The target is a lipoprotein YgdI/YgdR-like SH3-like domain-containing protein from Oceanospirillales.

Target sequence: MKPLYLAAIAATVLLTGCASPHIITMKDGRTIATQDAPEMNDDGFYEYETPEGSDASVNGSEVLEINEK

Starting nanobody binder, numbered sequentially: QVQLQESGGGLVQAGGSLRLSCAASGRSFSDYYFGWYRQAPGKEREFVATITLSGGTIYADSVKGRFTISRDNAKNTVYLQMNSLKPEDTAVYYCAALHFQIDGINLTKESAYSYWGQGTQVTVSS

A model of the two together, with the target as the first chain:
Amino acid sequence: MKPLYLAAIAATVLLTGCASPHIITMKDGRTIATQDAPEMNDDGFYEYETPEGSDASVNGSEVLEINEK
Amino acid sequence: QVQLQESGGGLVQAGGSLRLSCAASGRSFSDYYFGWYRQAPGKEREFVATITLSGGTIYADSVKGRFTISRDNAKNTVYLQMNSLKPEDTAVYYCAALHFQIDGINLTKESAYSYWGQGTQVTVSS
């Protein structure tokens, strides 16, 4: 049964390969580390996961740039 | 390891212009934030400007609209174009660098930067 193995492999890869550390540089000069790629929500905020595993967000209008680590 | 050397300082009349250069040697110039700081006699060193990897810029309020930080990755050089100079701009100007993967810091604080040049004197006469 090949479809079951492929689904399990894909789920495992997604869980183990979800880390994508980035640095958010804010217009006020702050640098913020993330565990994942920040994503813009409908309200104009970048949402991300902190290195400690917590959910966080910053106002996208205050972001200067985002770089992958 | 990055080594920084400033040049282009000098004496200029108020209202004049100068362009400072910061030559960087070492590896991975394109992976660094760069900043300019200045120190007048008897004062603490103060933030002037910073430039990010992608050319984003942050300026101190006292220089906005008059100074422009830029970088040329092909020449491993950072510039500070200073226009409409005032006597209060008189200071030793320092170039500073920080690798972007060092996080949790504020780019407007001198304590953030790992590498510093020797400084170049700018004197603005009235």

All structures and effects on binding described here are computed predictions, and none has been measured.

## Design 1: I58P and D103E

Binder I58, in CDR2, rests against target L64. Binder D103, in CDR3, touches target I23 and A33 and forms a salt bridge with K69. Which way does predicted affinity move with I58P and D103E?

Result: Sharply downward, so the start remains the running best. No reliable pose emerges. Proline may distort the backbone, but either mutation could be responsible.

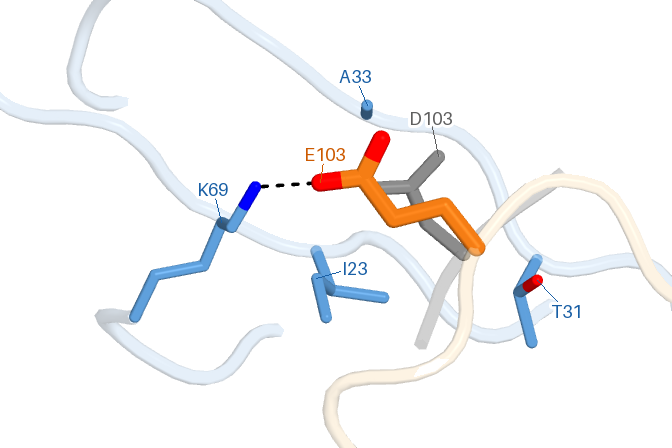
D103E beside target I23, T31, A33 and K69, with the old side chain gray, the new one orange and target residues blue. Only one of the repeated predictions is pictured each time, with dashes for its possible hydrogen bonds; a bond that most other predictions lack is treated as absent in the text.

## Design 2: S54L and D103T

Binder S54, in CDR2, only grazes target E65 and N67, while binder D103 pairs with target K69. Are S54L and D103T likely to hurt the interaction?

Result: No, they are predicted to help, and both carry forward. L54 lies against target E65 and makes a backbone hydrogen bond to it. T103 gives up the salt bridge but still touches target I23, now joined by binder F100. Added nonpolar contact may outweigh the lost charge pair, though neither mutation can be credited alone.

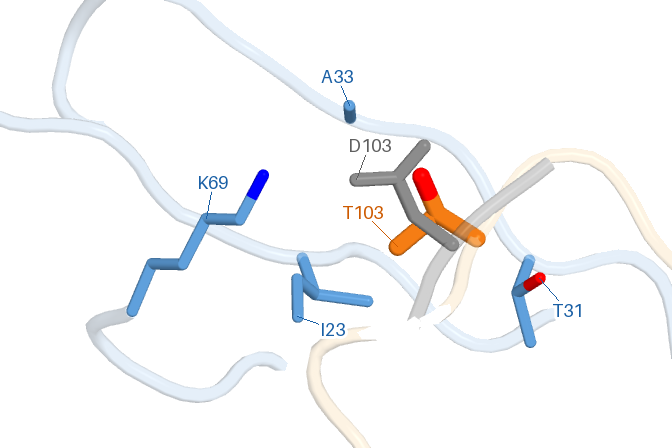
D103T with target I23, T31, A33 and K69.

## Design 3: L54R and L107Y

Binder L54 contacts target E65. Binder L107, in CDR3, touches target G29 and T31 and shares a backbone hydrogen bond with G29. Would L54R and L107Y disrupt binding?

Result: Yes, modelled binding weakens. R54 adds a hydrogen bond to target N67, while Y107 trades target T31 for T25 and bonds to the M26 backbone. These gains do not explain the decline, but burying polar groups may cost more than the new bonds repay.

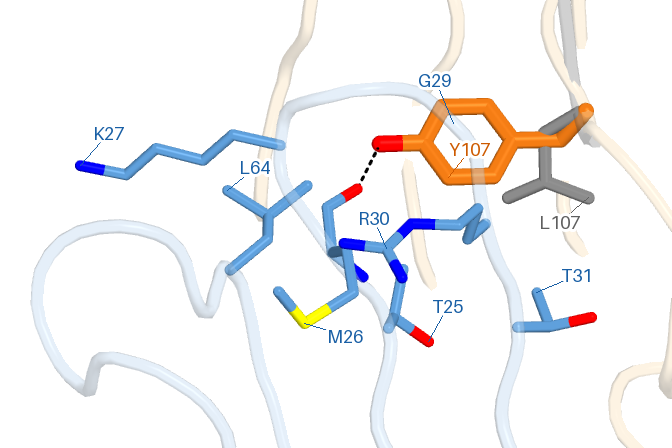
L107Y among target T25, M26, G29 and T31.

## Design 4: Q101L

Binder Q101, in CDR3, hardly reaches target I23 and K69. Where does Q101L land relative to the running best?

Result: Above it in the predictions, so L101 is kept. The leucine settles against target K69. Lysine has a long hydrocarbon stem beneath its charge, which probably suits a nonpolar neighbor.

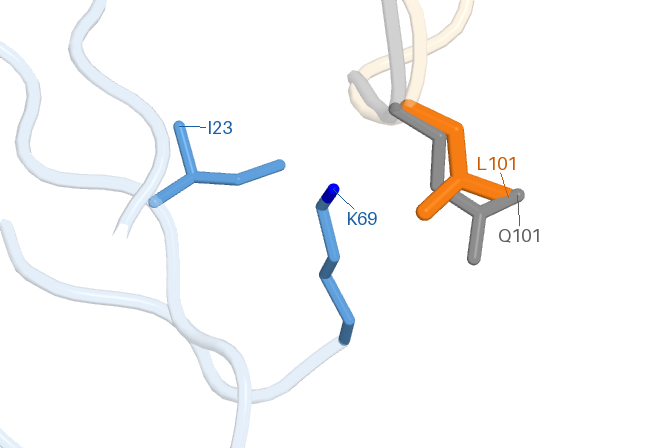
Q101L near target I23 and K69.

## Design 5: F100R and I105V

In CDR3, binder F100 lies against target I23, N67 and K69, and binder I105 makes backbone hydrogen bonds with target T31. Which way does predicted affinity move with F100R and I105V?

Result: It stays about level, and neither is kept. R100 retains target K69 and bonds to the E68 backbone, perhaps offsetting its lost packing. V105 preserves the backbone bonds, although binder Y33 loses its hydrogen bond to target T25.

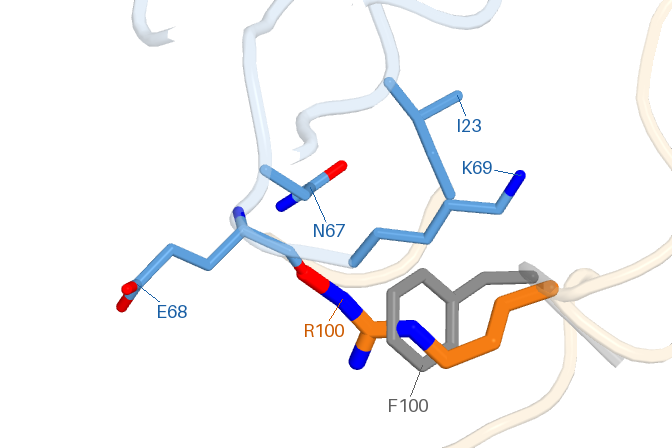
F100R with target I23, N67, E68 and K69.

## Design 6: G55H and L107H

Binder G55, in CDR2, skims target E65, and binder L107 covers target G29 and T31. Should we expect G55H and L107H to hurt the interaction?

Result: Yes, the predicted damage is large. H55 gains no real contact, and H107 shifts from target T31 to T25 while keeping G29. Losing either glycine's flexibility or leucine's nonpolar fit could account for the drop.

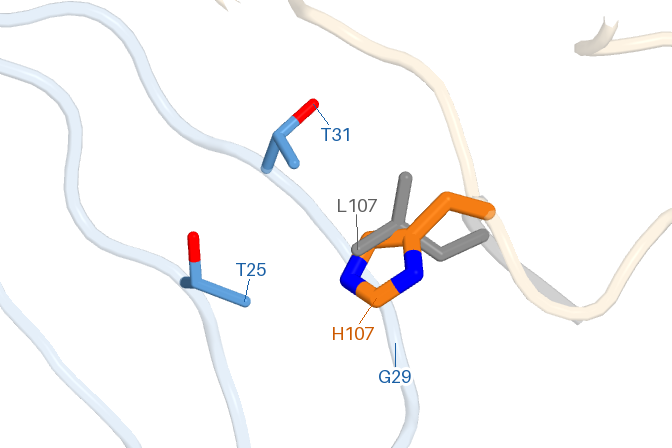
L107H beside target T25, G29 and T31.

## Design 7: T52E and N106Q

Binder T52, in CDR2, touches target L64 and E65 and hydrogen-bonds to the latter. Binder N106, in CDR3, touches target G29 and bonds to the D28 backbone. Would T52E and N106Q disrupt binding?

Result: Yes, predicted binding suffers severely, leaving no dependable pose. A glutamate beside target E65 plausibly causes repulsion, although N106Q may contribute.

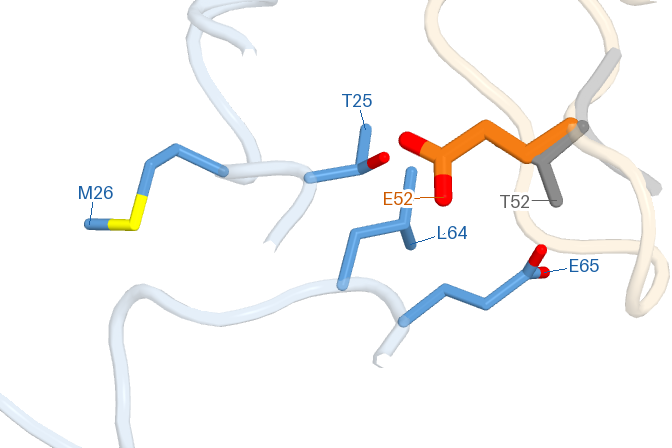
T52E, overlaid on the running best's pose, near target T25, M26, L64 and E65.

## Design 8: T103H and T108Y

Binder T103 touches target I23. Farther along CDR3, binder T108 just brushes target D28 and G29. Where do T103H and T108Y place the design relative to the running best?

Result: Below it, as modelled. H103 extends to target T31 and A33, and Y108 leans on target D28 and G29, but binder N106 loses its bond to target D28. The larger rings may crowd the loop.

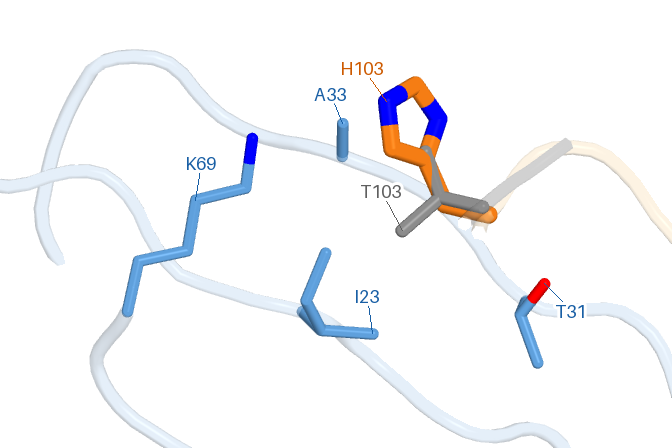
T103H with target I23, T31, A33 and K69.

## Design 9: G56L

Binder G56, in CDR2, makes only glancing contact with target L64 and E65. In which direction does G56L move the computed affinity?

Result: Downward. L56 reaches target L64, but binder F100 loses target N67. Glycine may allow a turn shape that leucine strains.

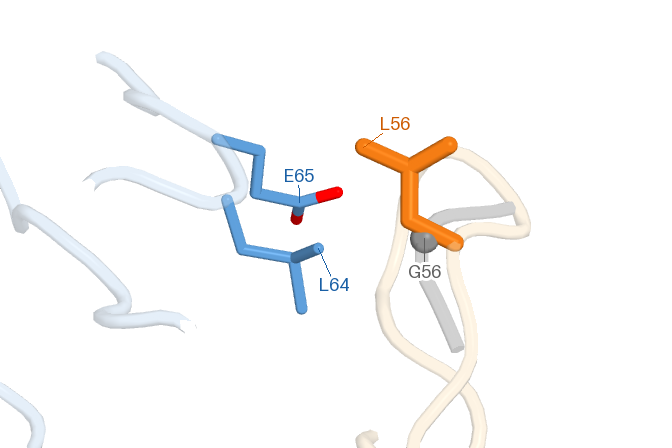
G56L beside target L64 and E65.

## Design 10: L54G

Binder L54 meets target E65 through both packing and a backbone hydrogen bond. Is removing its side chain with L54G likely to hurt?

Result: No, predicted binding is about the same, and the running best keeps L54. G54 loses the packing but retains the bond, suggesting that the side chain matters little. This hints that D103T supplies the gain in design 2.

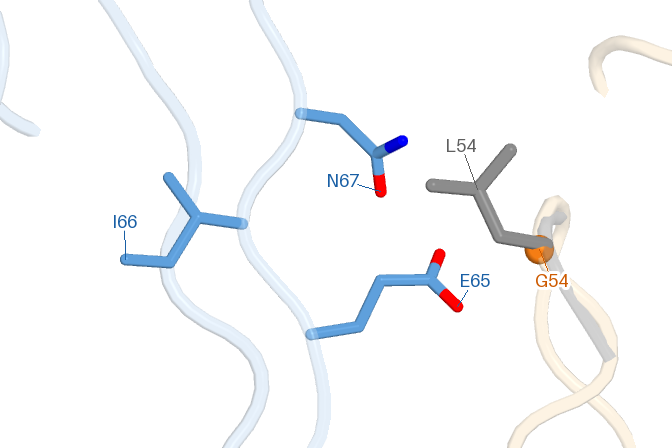
L54G near target E65, I66 and N67.

## Design 11: F100V and T103W

Binder F100 spans target I23, N67 and K69, and binder T103 also touches target I23. Would F100V and T103W disrupt binding?

Result: Yes, modelled binding is far weaker. V100 scarcely reaches target I23, and W103 rests on target A33 instead. Binder L53 and L54 also lose their backbone bonds to target E65. Uncovering target I23 and adding bulk nearby may unseat both loops.

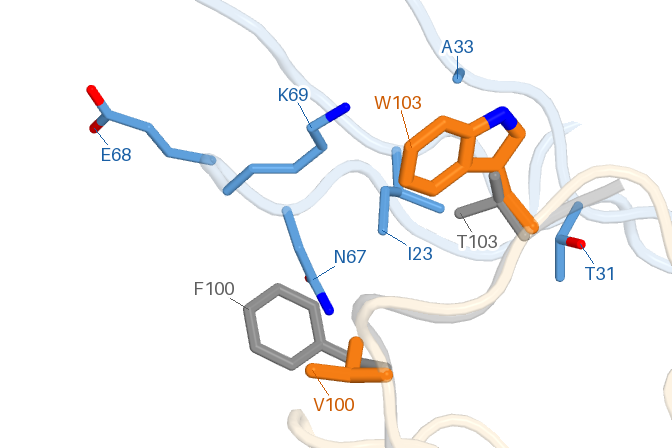
F100V and T103W among target I23, A33, N67 and K69.

## Design 12: I105N and N106P

Binder I105 pairs its backbone with target T31, while binder N106 bonds to target D28 and touches G29. Where does the variant with I105N and N106P land relative to the running best?

Result: Above it in the predictions, and both carry forward. The new residues make little contact, and the hydrogen bonds from binder positions 104 to 106 disappear. However, binder F100 gains target E68, and binder T103 gains target T31. The contacts alone do not explain the improvement, though proline might stiffen the loop in a useful shape.

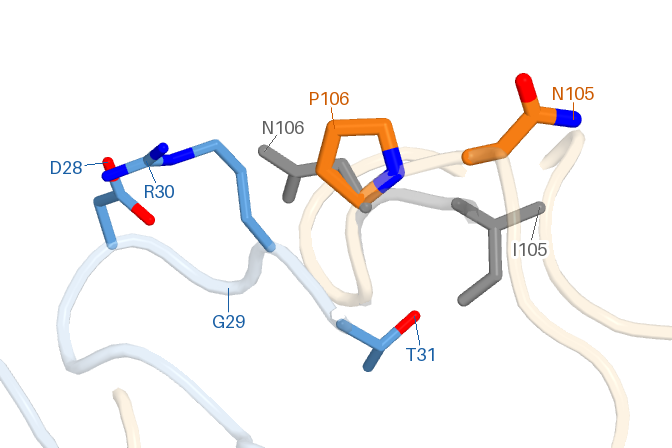
I105N and N106P beside target D28, G29, R30 and T31.

## Design 13: Y33W

Binder Y33, in CDR1, hydrogen-bonds to target T25 and lies against T31. Which way does predicted affinity move with Y33W?

Result: Steeply downward. W33 touches target I23 and T31 but lacks the T25 bond. Binder T52, F100 and L107 lose packing against target L64, E68 and G29, respectively. Tyrosine's hydroxyl and smaller ring probably fit this site better.

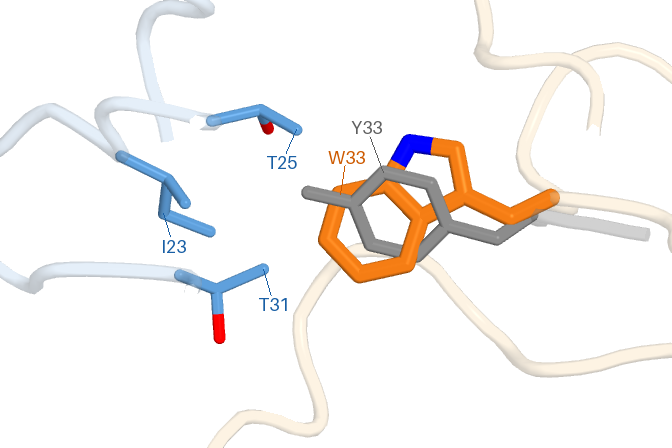
Y33W with target I23, T25 and T31.

## Design 14: L54Y and I58L

Binder L54 sits against target E65, and binder I58 against target L64. Are L54Y and I58L likely to harm the interaction?

Result: Yes, the predicted loss is large. Y54 adds contact with target N67, but L58 leaves target L64. Binder Y33 also loses target T31, and binder T103 loses target I23. Isoleucine branches closer to the backbone than leucine, which may help seat the binder, though L54Y could share the blame.

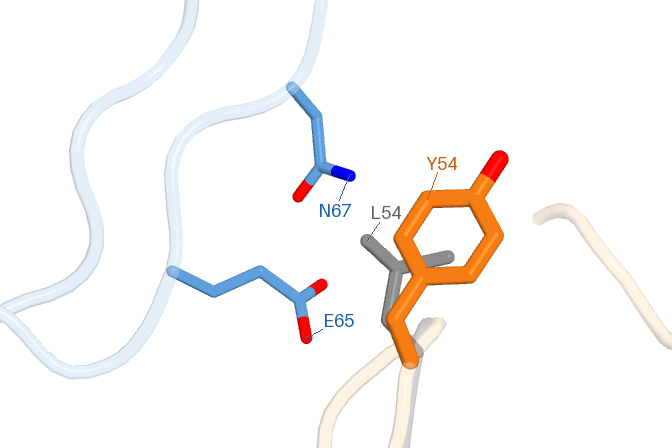
L54Y near target E65 and N67.

## Design 15: I58L and F100R

Binder I58 touches target L64, and binder F100 now spans target I23, N67, E68 and K69. Would I58L and F100R disrupt binding?

Result: Yes, computed binding falls greatly. L58 touches target K27 and L64, while R100 has only a bond to the target's E68 backbone. Binder Y33 and T103 again lose target T31 and I23, respectively. The repeat casts suspicion on I58L, but F100R may also cost more here than in design 5.

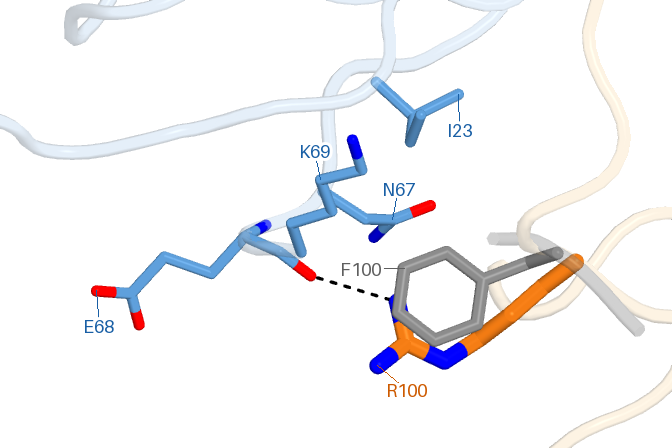
F100R beside target I23, N67, E68 and K69.

## Design 16: L54N and I102N

Binder L54 contacts target E65, while binder I102, in CDR3, only grazes target T31. Where do L54N and I102N leave the design relative to the running best?

Result: On par in the predictions, so neither is kept. N54 holds target E65 and adds a hydrogen bond to N67, while N102 makes no lasting contact. The new bond may offset packing lost by binder Y33, L53 and F100.

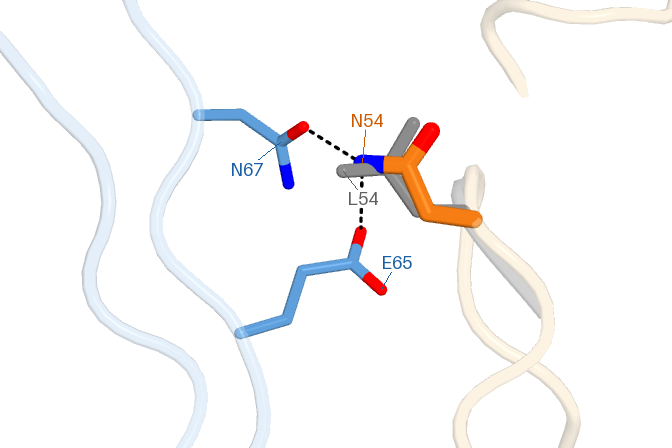
L54N with target E65 and N67.

## Design 17: L107A

Binder L107 lies over target G29 and T31 and pairs its backbone with G29. In which direction does L107A move the expected affinity?

Result: Downward. A107 keeps the backbone bond but loses the packing, and binder F100 loses target E68. The leucine side chain appears to contribute in its own right.

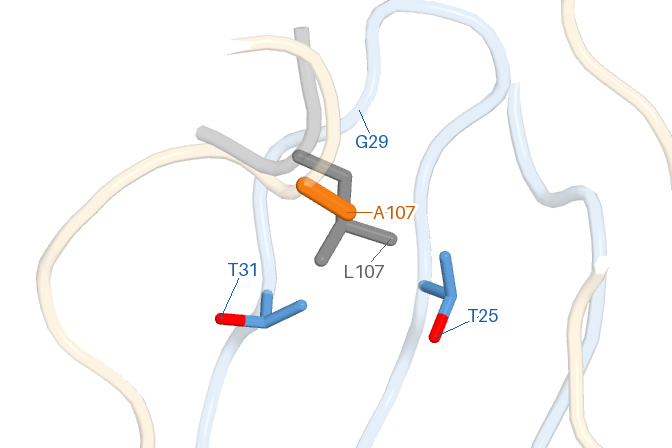
L107A near target T25, G29 and T31.

## What the target wants

Design 12 is the best overall, with far better predicted binding than the start. It carries S54L, Q101L, D103T, I105N and N106P.

Final sequence: QVQLQESGGGLVQAGGSLRLSCAASGRSFSDYYFGWYRQAPGKEREFVATITLLGGTIYADSVKGRFTISRDNAKNTVYLQMNSLKPEDTAVYYCAALHFLITGNPLTKESAYSYWGQGTQVTVSS

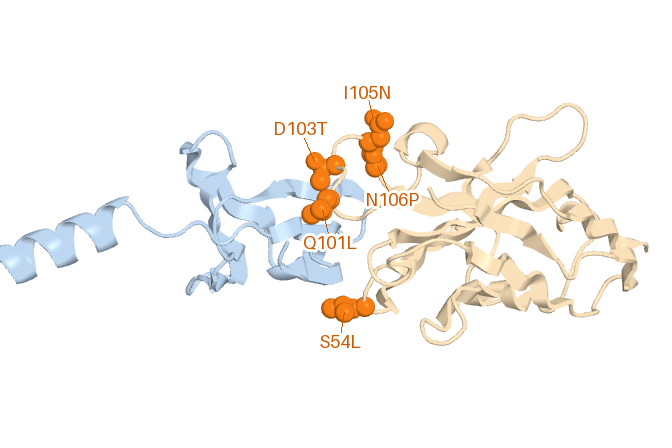
The final complex, with the target pale blue, the binder pale orange and side chains that differ from the start as orange spheres.

The predictions favor well-fitted packing across the target's strands, supported by hydrogen bonds. Single mutations give the clearest guidance: tyrosine at binder position 33 for target T25 and T31, leucine at 101 for target K69, leucine at 107 for target G29 and T31, and glycine at 56.

Paired mutations suggest, less firmly, threonine at 52 for target E65, isoleucine at 58 for target L64, and phenylalanine at 100 with a compact threonine at 103 around target I23. Binder N105 and P106 are favored together despite making little contact. Binder positions 53 and 54 hold target E65 through backbone bonds, and 54 tolerates glycine or asparagine.

The predictions disfavor tryptophan at binder position 33, leucine at 56 and alanine at 107. They also caution against a negative charge at 52, a small side chain at 100, and aromatic rings at 103 or 107, even where those rings add contacts.